Researcher: The target is a DUF721 domain-containing protein from Flavobacteriales, possibly just one domain of it, and the binder is a nanobody.

Target sequence: MRSQEKSIGEILKLMTREYGMELKLLQAQAIDAWYSEVPPVFKEHISEVFMLERKLIVRLDDDVLRHELHYHRSTLVERINGHLDRPLVQEIILK

Starting nanobody: QVQLVEYGGGSVQAGGYLRLSCVASGSVSSIVSTGWYRQAPGKERELVASIITGLDPAYADSVKGRFTISRDNAKNTVYLQMNSLKPEDTAVYYCAAFAGGRGSGSYWGQGTQVTVSS

Folding the sequences together gives this model.
Amino acid sequence: MRSQEKSIGEILKLMTREYGMELKLLQAQAIDAWYSEVPPVFKEHISEVFMLERKLIVRLDDDVLRHELHYHRSTLVERINGHLDRPLVQEIILK
Amino acid sequence: QVQLVEYGGGSVQAGGYLRLSCVASGSVSSIVSTGWYRQAPGKERELVASIITGLDPAYADSVKGRFTISRDNAKNTVYLQMNSLKPEDTAVYYCAAFAGGRGSGSYWGQGTQVTVSS
């Protein structure tokens, strides 16, 4: 089989798109991993979960829950990254 | 609903030990986290130890290596083993739990006094 020759610009576009897709997949996987590592009932008290670069942002509506999760952040970072092909999450921000 | 009652407070000399118990009743199967907090006179309440279902226990730096939190599911009880006690550990100790489902939210015990004399 013979493939069509691609310009350097076309190759760079494909590589940039592939990198962007990989990052979006890792970020989505990090959010899924968060929910798999915390008790399912926490979902009712989480108003937002999203990635901002390498920070996982979690907004909570309960002070006890927020305080207790704060002390577990390092463990959760390690566990979440363990679900990924390569580590992404540097820190968890609880709001 | 969940009710929490603390036991095991008292007076002890520095270097001593105490074991606190937090006994839960009511909808205990809905409890997913339990923590021990303390409040000294004139200070804000602070978390000292926490256990969340599925995670290893976590501790405040001031008590690491001296305090151990553990759970006995058969008795619906969470313990705080306090070793090498110091006068600065003097406080009212509270347990708090977060429960999901019906009656979702946080619940507090009434507190138990711990006094460590030098």

How does the starting design sit?

Modeller: All structures and binding effects here are computed, not measured. Numbering is sequential along each chain, with no antibody scheme.

The nanobody covers a mostly helical surface. Its CDR1 residue Val32 rests on the target's Pro39, Val41 and Phe42. From CDR2, Ile52, Leu55 and Ala58 lie along the helix carrying Glu68, Tyr71, His72 and Leu76, while CDR3 places Phe98 against Phe42, His45, Asp62 and Leu65. The target's Glu68 takes hydrogen bonds from the binder's Tyr37, Ser50 and Gly35 backbone.

Researcher: What happens in the first step, Ser33 to Ala in the binder's CDR1?

Modeller: Predicted affinity increases, so this becomes the parent sequence, the best so far and the base for further edits. Either residue only grazes the target's Glu68, though the binder's Leu47 gains contact with target His67. The serine hydroxyl has no bonding partner on the target and may be costly to bury, but the contacts leave the cause open.

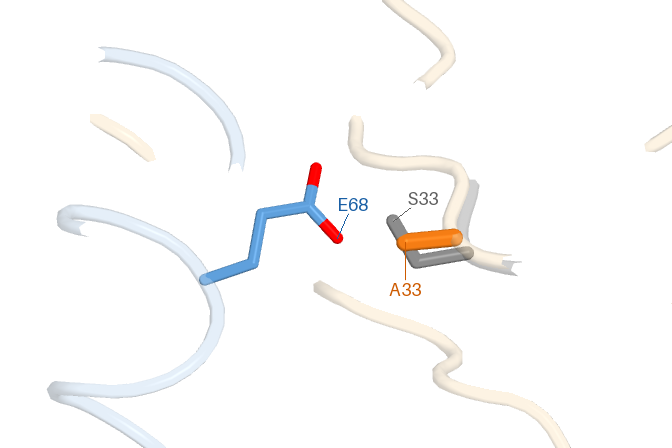
Ser33 to Ala near Glu68, with the old side chain in gray, the new one in orange and the target in blue. Only one of the repeated predictions is pictured each time, with dashes for its possible hydrogen bonds; the discussion ignores those that don't recur across predictions.

Researcher: What about Asp56 to Glu, in CDR2?

Modeller: Predicted affinity is essentially unchanged, and Asp56 stays. Both residues bond to the target's His72 through their backbone, so a longer side chain probably matters little.

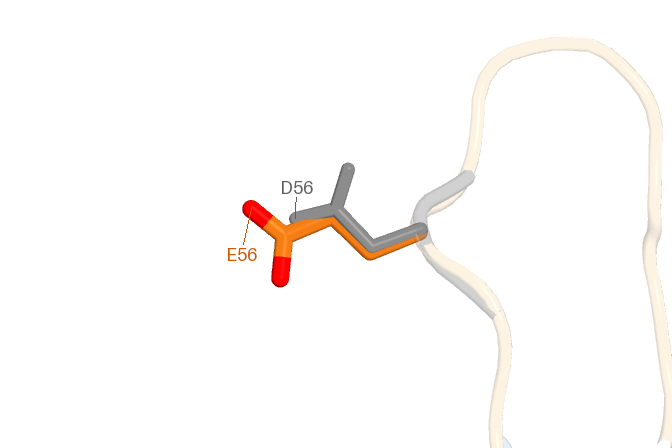
Asp56 to Glu, with no target residue near enough to draw.

Researcher: And Phe98 to Met, in CDR3?

Modeller: That edit is computed to be unfavorable and is dropped. Methionine still meets the target's Phe42, His45 and Leu65 but loses Asp62, and the binder's Tyr37 no longer bonds to Glu68. A flexible chain probably fills this site less well than a flat ring.

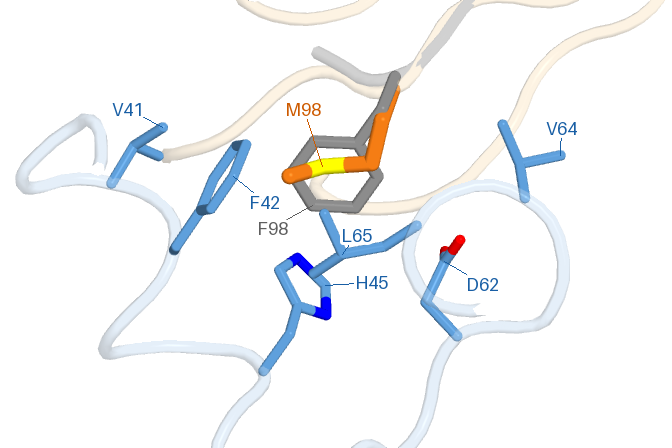
Phe98 to Met among the target's Phe42, His45, Asp62 and Leu65.

Researcher: How does Ile51 to Arg fare, in CDR2?

Modeller: It is computed to be about neutral, so the parent sequence stands. Isoleucine only brushes the target's Glu68, and arginine brushes Glu68 and His72 without forming a salt bridge. The binder's Tyr37 again loses its bond to Glu68, here at no evident cost.

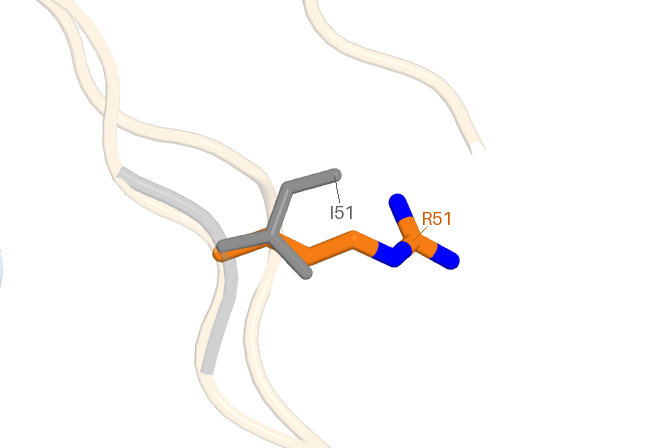
Ile51 to Arg, with no target residue within drawing range.

Researcher: What does Ala58 to Ser do, in the same loop?

Modeller: Predicted affinity decreases, and alanine is kept. Serine preserves the packing against the target's Tyr71 and His72 and even adds a hydrogen bond to the Tyr71 backbone. That bond may not repay the cost of putting a hydroxyl into a tight space beside these rings.

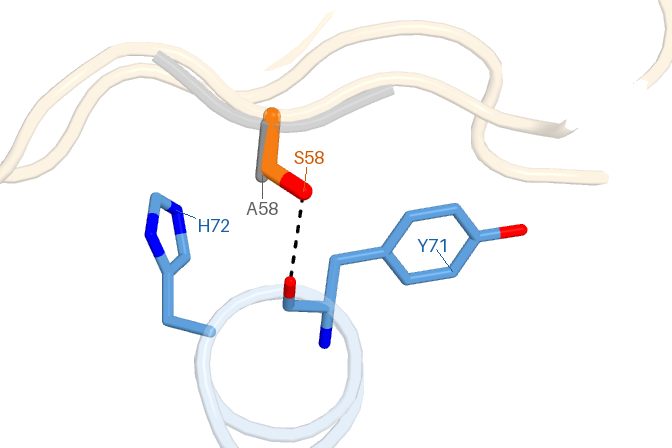
Ala58 to Ser beside the target's Tyr71 and His72.

Researcher: And Leu55 to Ser, also in CDR2?

Modeller: Predicted affinity decreases sharply, so Leu55 remains. Leucine lies against the target's His72, Leu76 and Arg79, whereas serine hardly reaches His72 and Arg79 and misses Leu76. The binder's Asp56 also loses its backbone bond to His72. Leucine's nonpolar bulk appears to anchor this part of the loop.

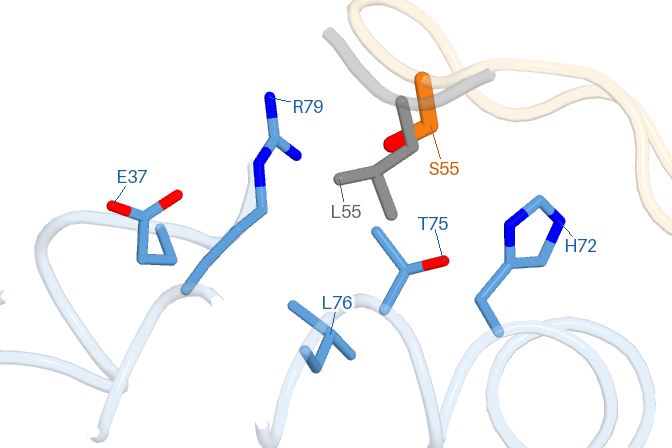
Leu55 to Ser, with target residues including His72, Leu76 and Arg79.

Researcher: What comes of Val32 to Pro, in CDR1?

Modeller: This step is computed to be favorable, and Pro32 joins Ala33 in the parent sequence. Proline covers the same target residues as valine: Pro39, Val41 and Phe42. Nearby, the binder's Thr34 gains a backbone bond to Glu68, while Leu47 gives up its contact with His67. Proline restricts the backbone, so it may hold the loop in a shape that suits this nonpolar patch.

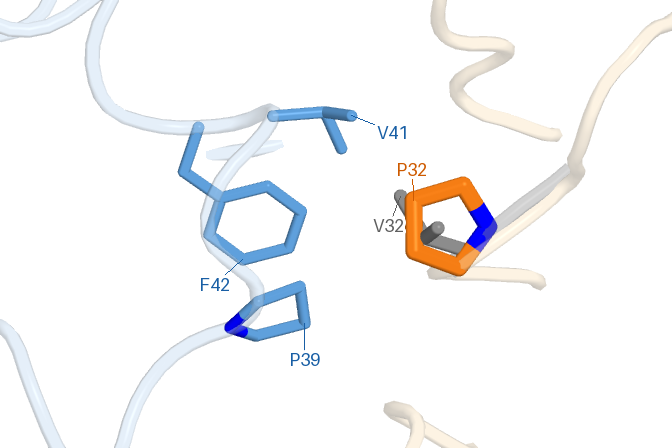
Val32 to Pro against the target's Pro39, Val41 and Phe42.

Researcher: What about Phe98 to Tyr?

Modeller: Predicted affinity increases, and Tyr98 is carried forward. The ring keeps phenylalanine's contacts, adds packing on the target's Val41, and the residue now hydrogen bonds to His45 and the Val41 backbone. The binder's Ala33 comes onto Phe42, and the backbones of Gly101 and Gly103 bond to Glu44 and His45 respectively, though Ser104 loses a bond to His45. The added hydroxyl seems to find polar partners without sacrificing the aromatic fit.

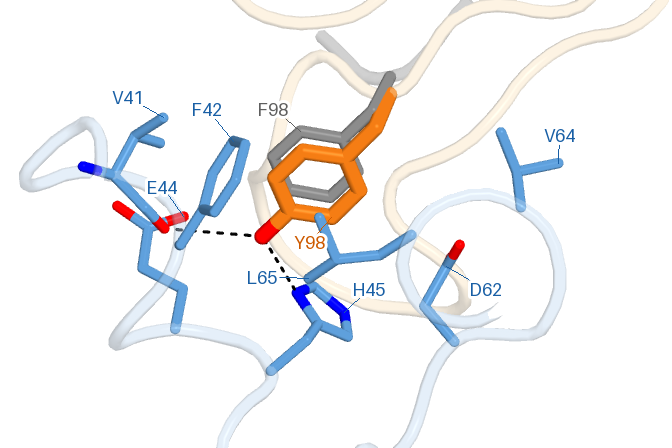
Phe98 to Tyr, with target residues including Val41, Phe42, His45 and Leu65.

Researcher: And Tyr98 to Arg?

Modeller: That is computed to be strongly unfavorable, so tyrosine stays. Its packing and hydrogen bonds vanish, leaving arginine only a glancing contact with the target's Leu65. The binder's Ser104 gains a bond to Glu44, but Leu47 and Ala60 lose contacts with Tyr71, and Ile52 with Glu68. Together with the methionine result, this suggests the site needs an aromatic ring.

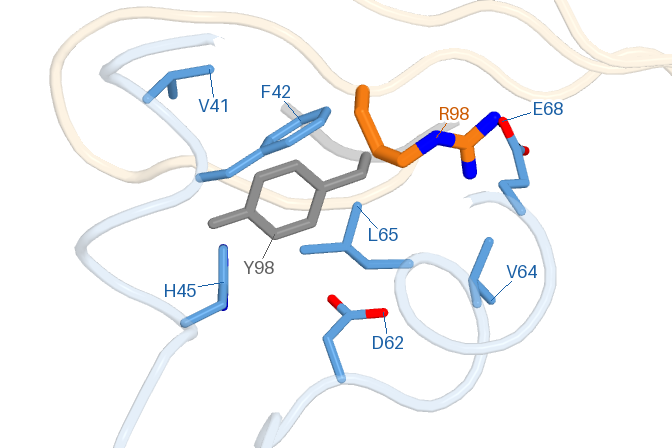
Tyr98 to Arg, with target residues including Phe42, His45, Asp62 and Leu65.

Researcher: What does Ser50 to Arg do, in CDR2?

Modeller: Predicted affinity decreases steeply, and the edit is discarded. Serine sits against the target's Glu68 and hydrogen bonds to both it and His72. The arginine variant has no reliably predicted binding arrangement, so its contacts are unknown. A positive charge might seem to suit Glu68, but there is probably no room for so long a side chain.

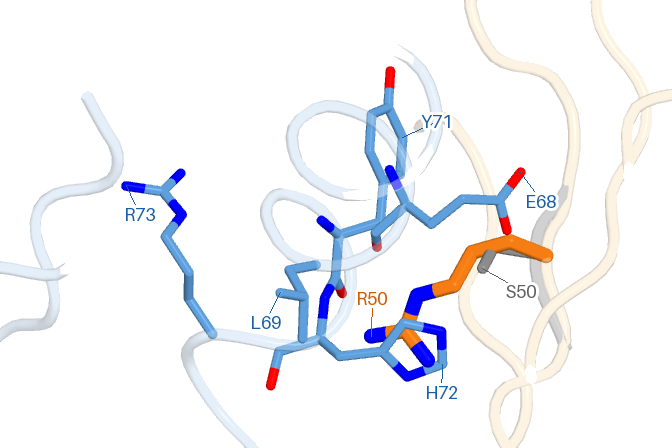
Ser50 to Arg, with the variant overlaid on the earlier design's pose near Glu68, Tyr71 and His72.

Researcher: How about Ala58 to Leu?

Modeller: The step is computed to be very unfavorable, leaving Ala58 in place. Alanine tucks against the target's Tyr71 and His72, but with leucine the nanobody cannot be placed with confidence. Crowding against those rings is a plausible cause.

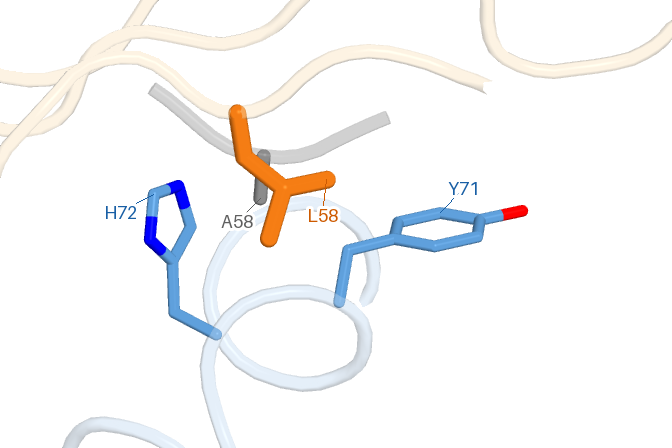
Ala58 to Leu by the target's Tyr71 and His72.

Researcher: And Gly101 to Arg, in CDR3?

Modeller: Predicted affinity decreases a great deal, so glycine is retained. Arginine forms a salt bridge with the target's Glu44 in place of glycine's backbone bond, but the binder's Gly103 and Ser104 lose their backbone bonds to His45. Glycine may allow a loop shape that is worth more than the charge pair.

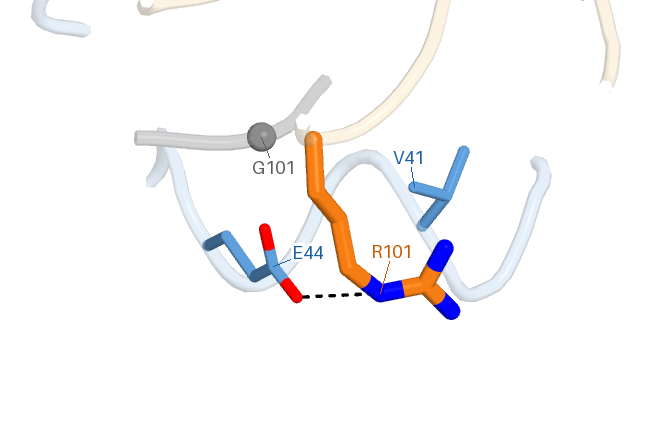
Gly101 to Arg near the target's Val41 and Glu44.

Researcher: What happens with Pro32 to Ile?

Modeller: It is computed to be highly unfavorable, and the parent sequence holds. Isoleucine still touches the target's Pro39, Val41 and Phe42. The losses lie elsewhere in the binder: Ala33 leaves Phe42, Tyr98 loses its bond to the Val41 backbone, and Gly101 its bond to Glu44. The bulkier residue may disturb how CDR1 and CDR3 sit together.

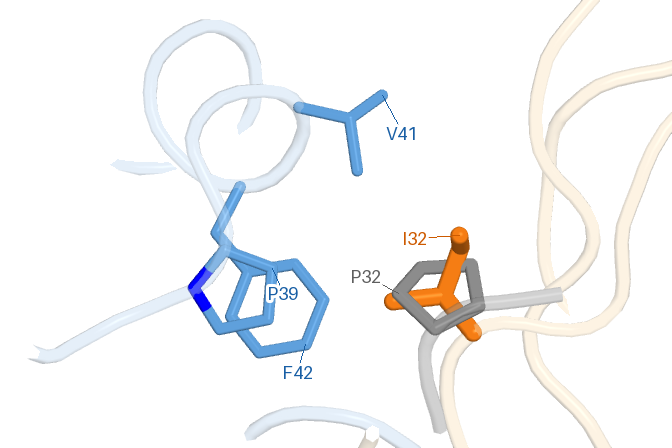
Pro32 to Ile at the target's Pro39, Val41 and Phe42.

Researcher: And Pro32 to Asp?

Modeller: Predicted affinity again decreases greatly, so Pro32 stays. Aspartate meets the same target residues but brings a charge to a nonpolar patch. The binder's Ser104 gains a bond to Glu44 while Gly101 loses its own, Tyr98 comes off Val41, and Ala60 off Tyr71. Since every residue tried here touches the same patch, proline's advantage probably lies in its compact, rigid ring.

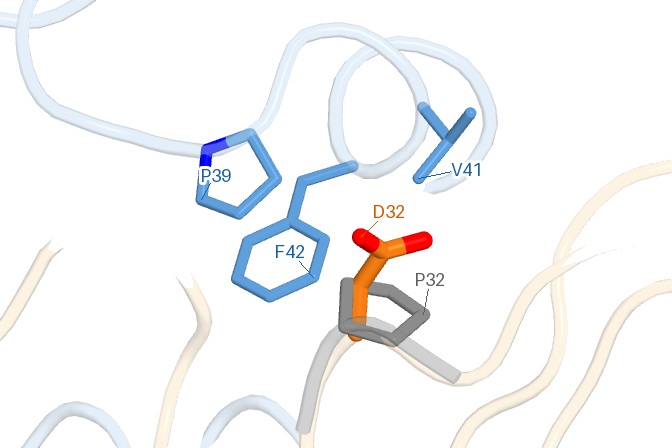
Pro32 to Asp facing the target's Pro39, Val41 and Phe42.

Researcher: What about Ala58 to Val?

Modeller: This edit is computed to be markedly unfavorable and is not kept. Valine still packs against the target's Tyr71 and His72, and the binder's Ala33 gains contact with Glu68. However, Gly35 loses its backbone bond to Glu68, and Leu47 loses both its packing on Glu68 and its backbone bond to Tyr71. With serine and leucine also faring worse, the space seems to suit nothing larger than a methyl group.

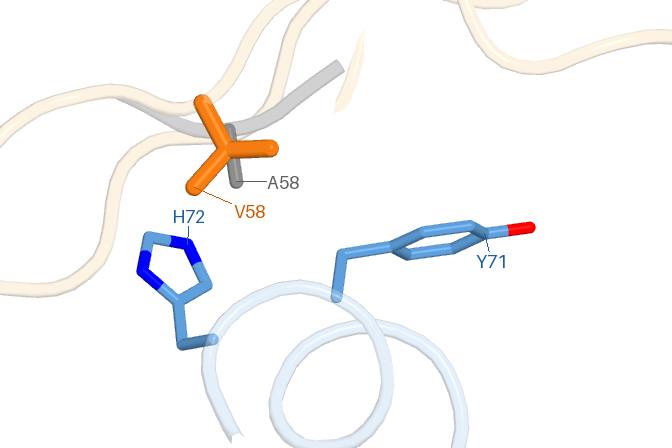
Ala58 to Val next to the target's Tyr71 and His72.

Researcher: And Leu55 to Arg?

Modeller: Predicted affinity decreases substantially, so leucine is retained. No dependable pose emerges to compare with leucine's packing on the target's His72, Leu76 and Arg79. Like serine, arginine is a poor substitute for a compact nonpolar group, and it may also be repelled by Arg79.

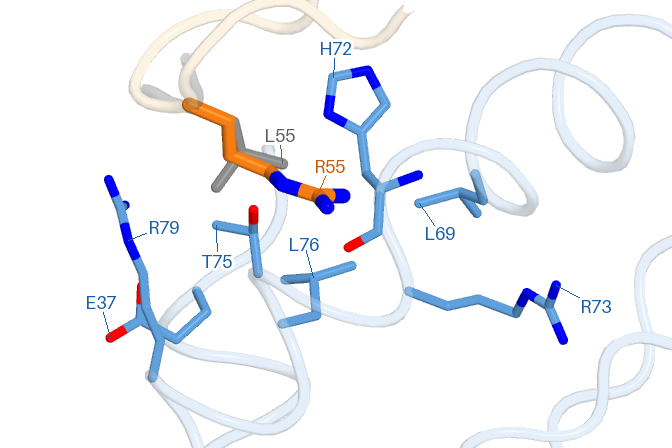
Leu55 to Arg, with the variant superimposed on the earlier design's pose near His72, Leu76 and Arg79.

Researcher: Which design comes out best overall?

Modeller: The one combining Ser33 to Ala, Val32 to Pro and Phe98 to Tyr. Its predicted affinity is far higher than the starting design's, and its interface is modelled with confidence.

Final sequence: QVQLVEYGGGSVQAGGYLRLSCVASGSVSSIPATGWYRQAPGKERELVASIITGLDPAYADSVKGRFTISRDNAKNTVYLQMNSLKPEDTAVYYCAAYAGGRGSGSYWGQGTQVTVSS

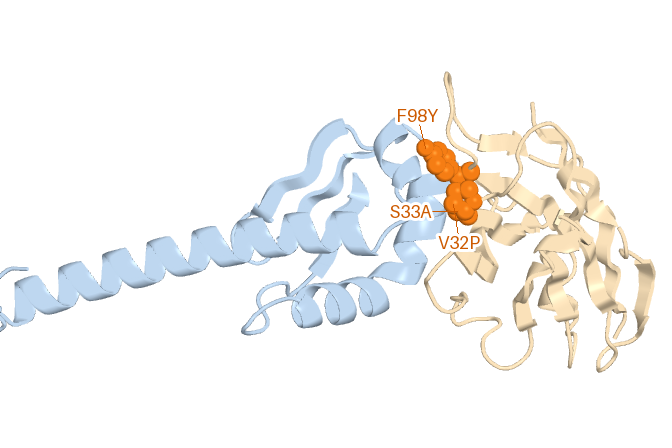
The whole final complex, with the target in pale blue, the binder in pale orange and the side chains that differ from the start as orange spheres.

Researcher: So what does this target want from a binder?

Modeller: The predictions favor proline at binder position 32 against the target's Pro39, Val41 and Phe42, with alanine beside it at 33. They favor an aromatic ring at 98, best as tyrosine, which also bonds to His45 and the Val41 backbone, and glycine at 101, where the CDR3 backbone meets Glu44.

Along the target helix from Glu68 to Arg79, they favor a small hydrogen-bonding serine at binder position 50, a nonpolar leucine at 55 and an alanine at 58. Ile52 also packs broadly here, though it is never varied. Positions 51 and 56 tolerate the edits tried, without gain.

They argue against extra bulk at 50 or 58, a polar or charged residue at 32 or 55, and arginine at 98 or 101. A new hydrogen bond or salt bridge is no guarantee of higher predicted affinity, and seems to help only when the surrounding fit is preserved.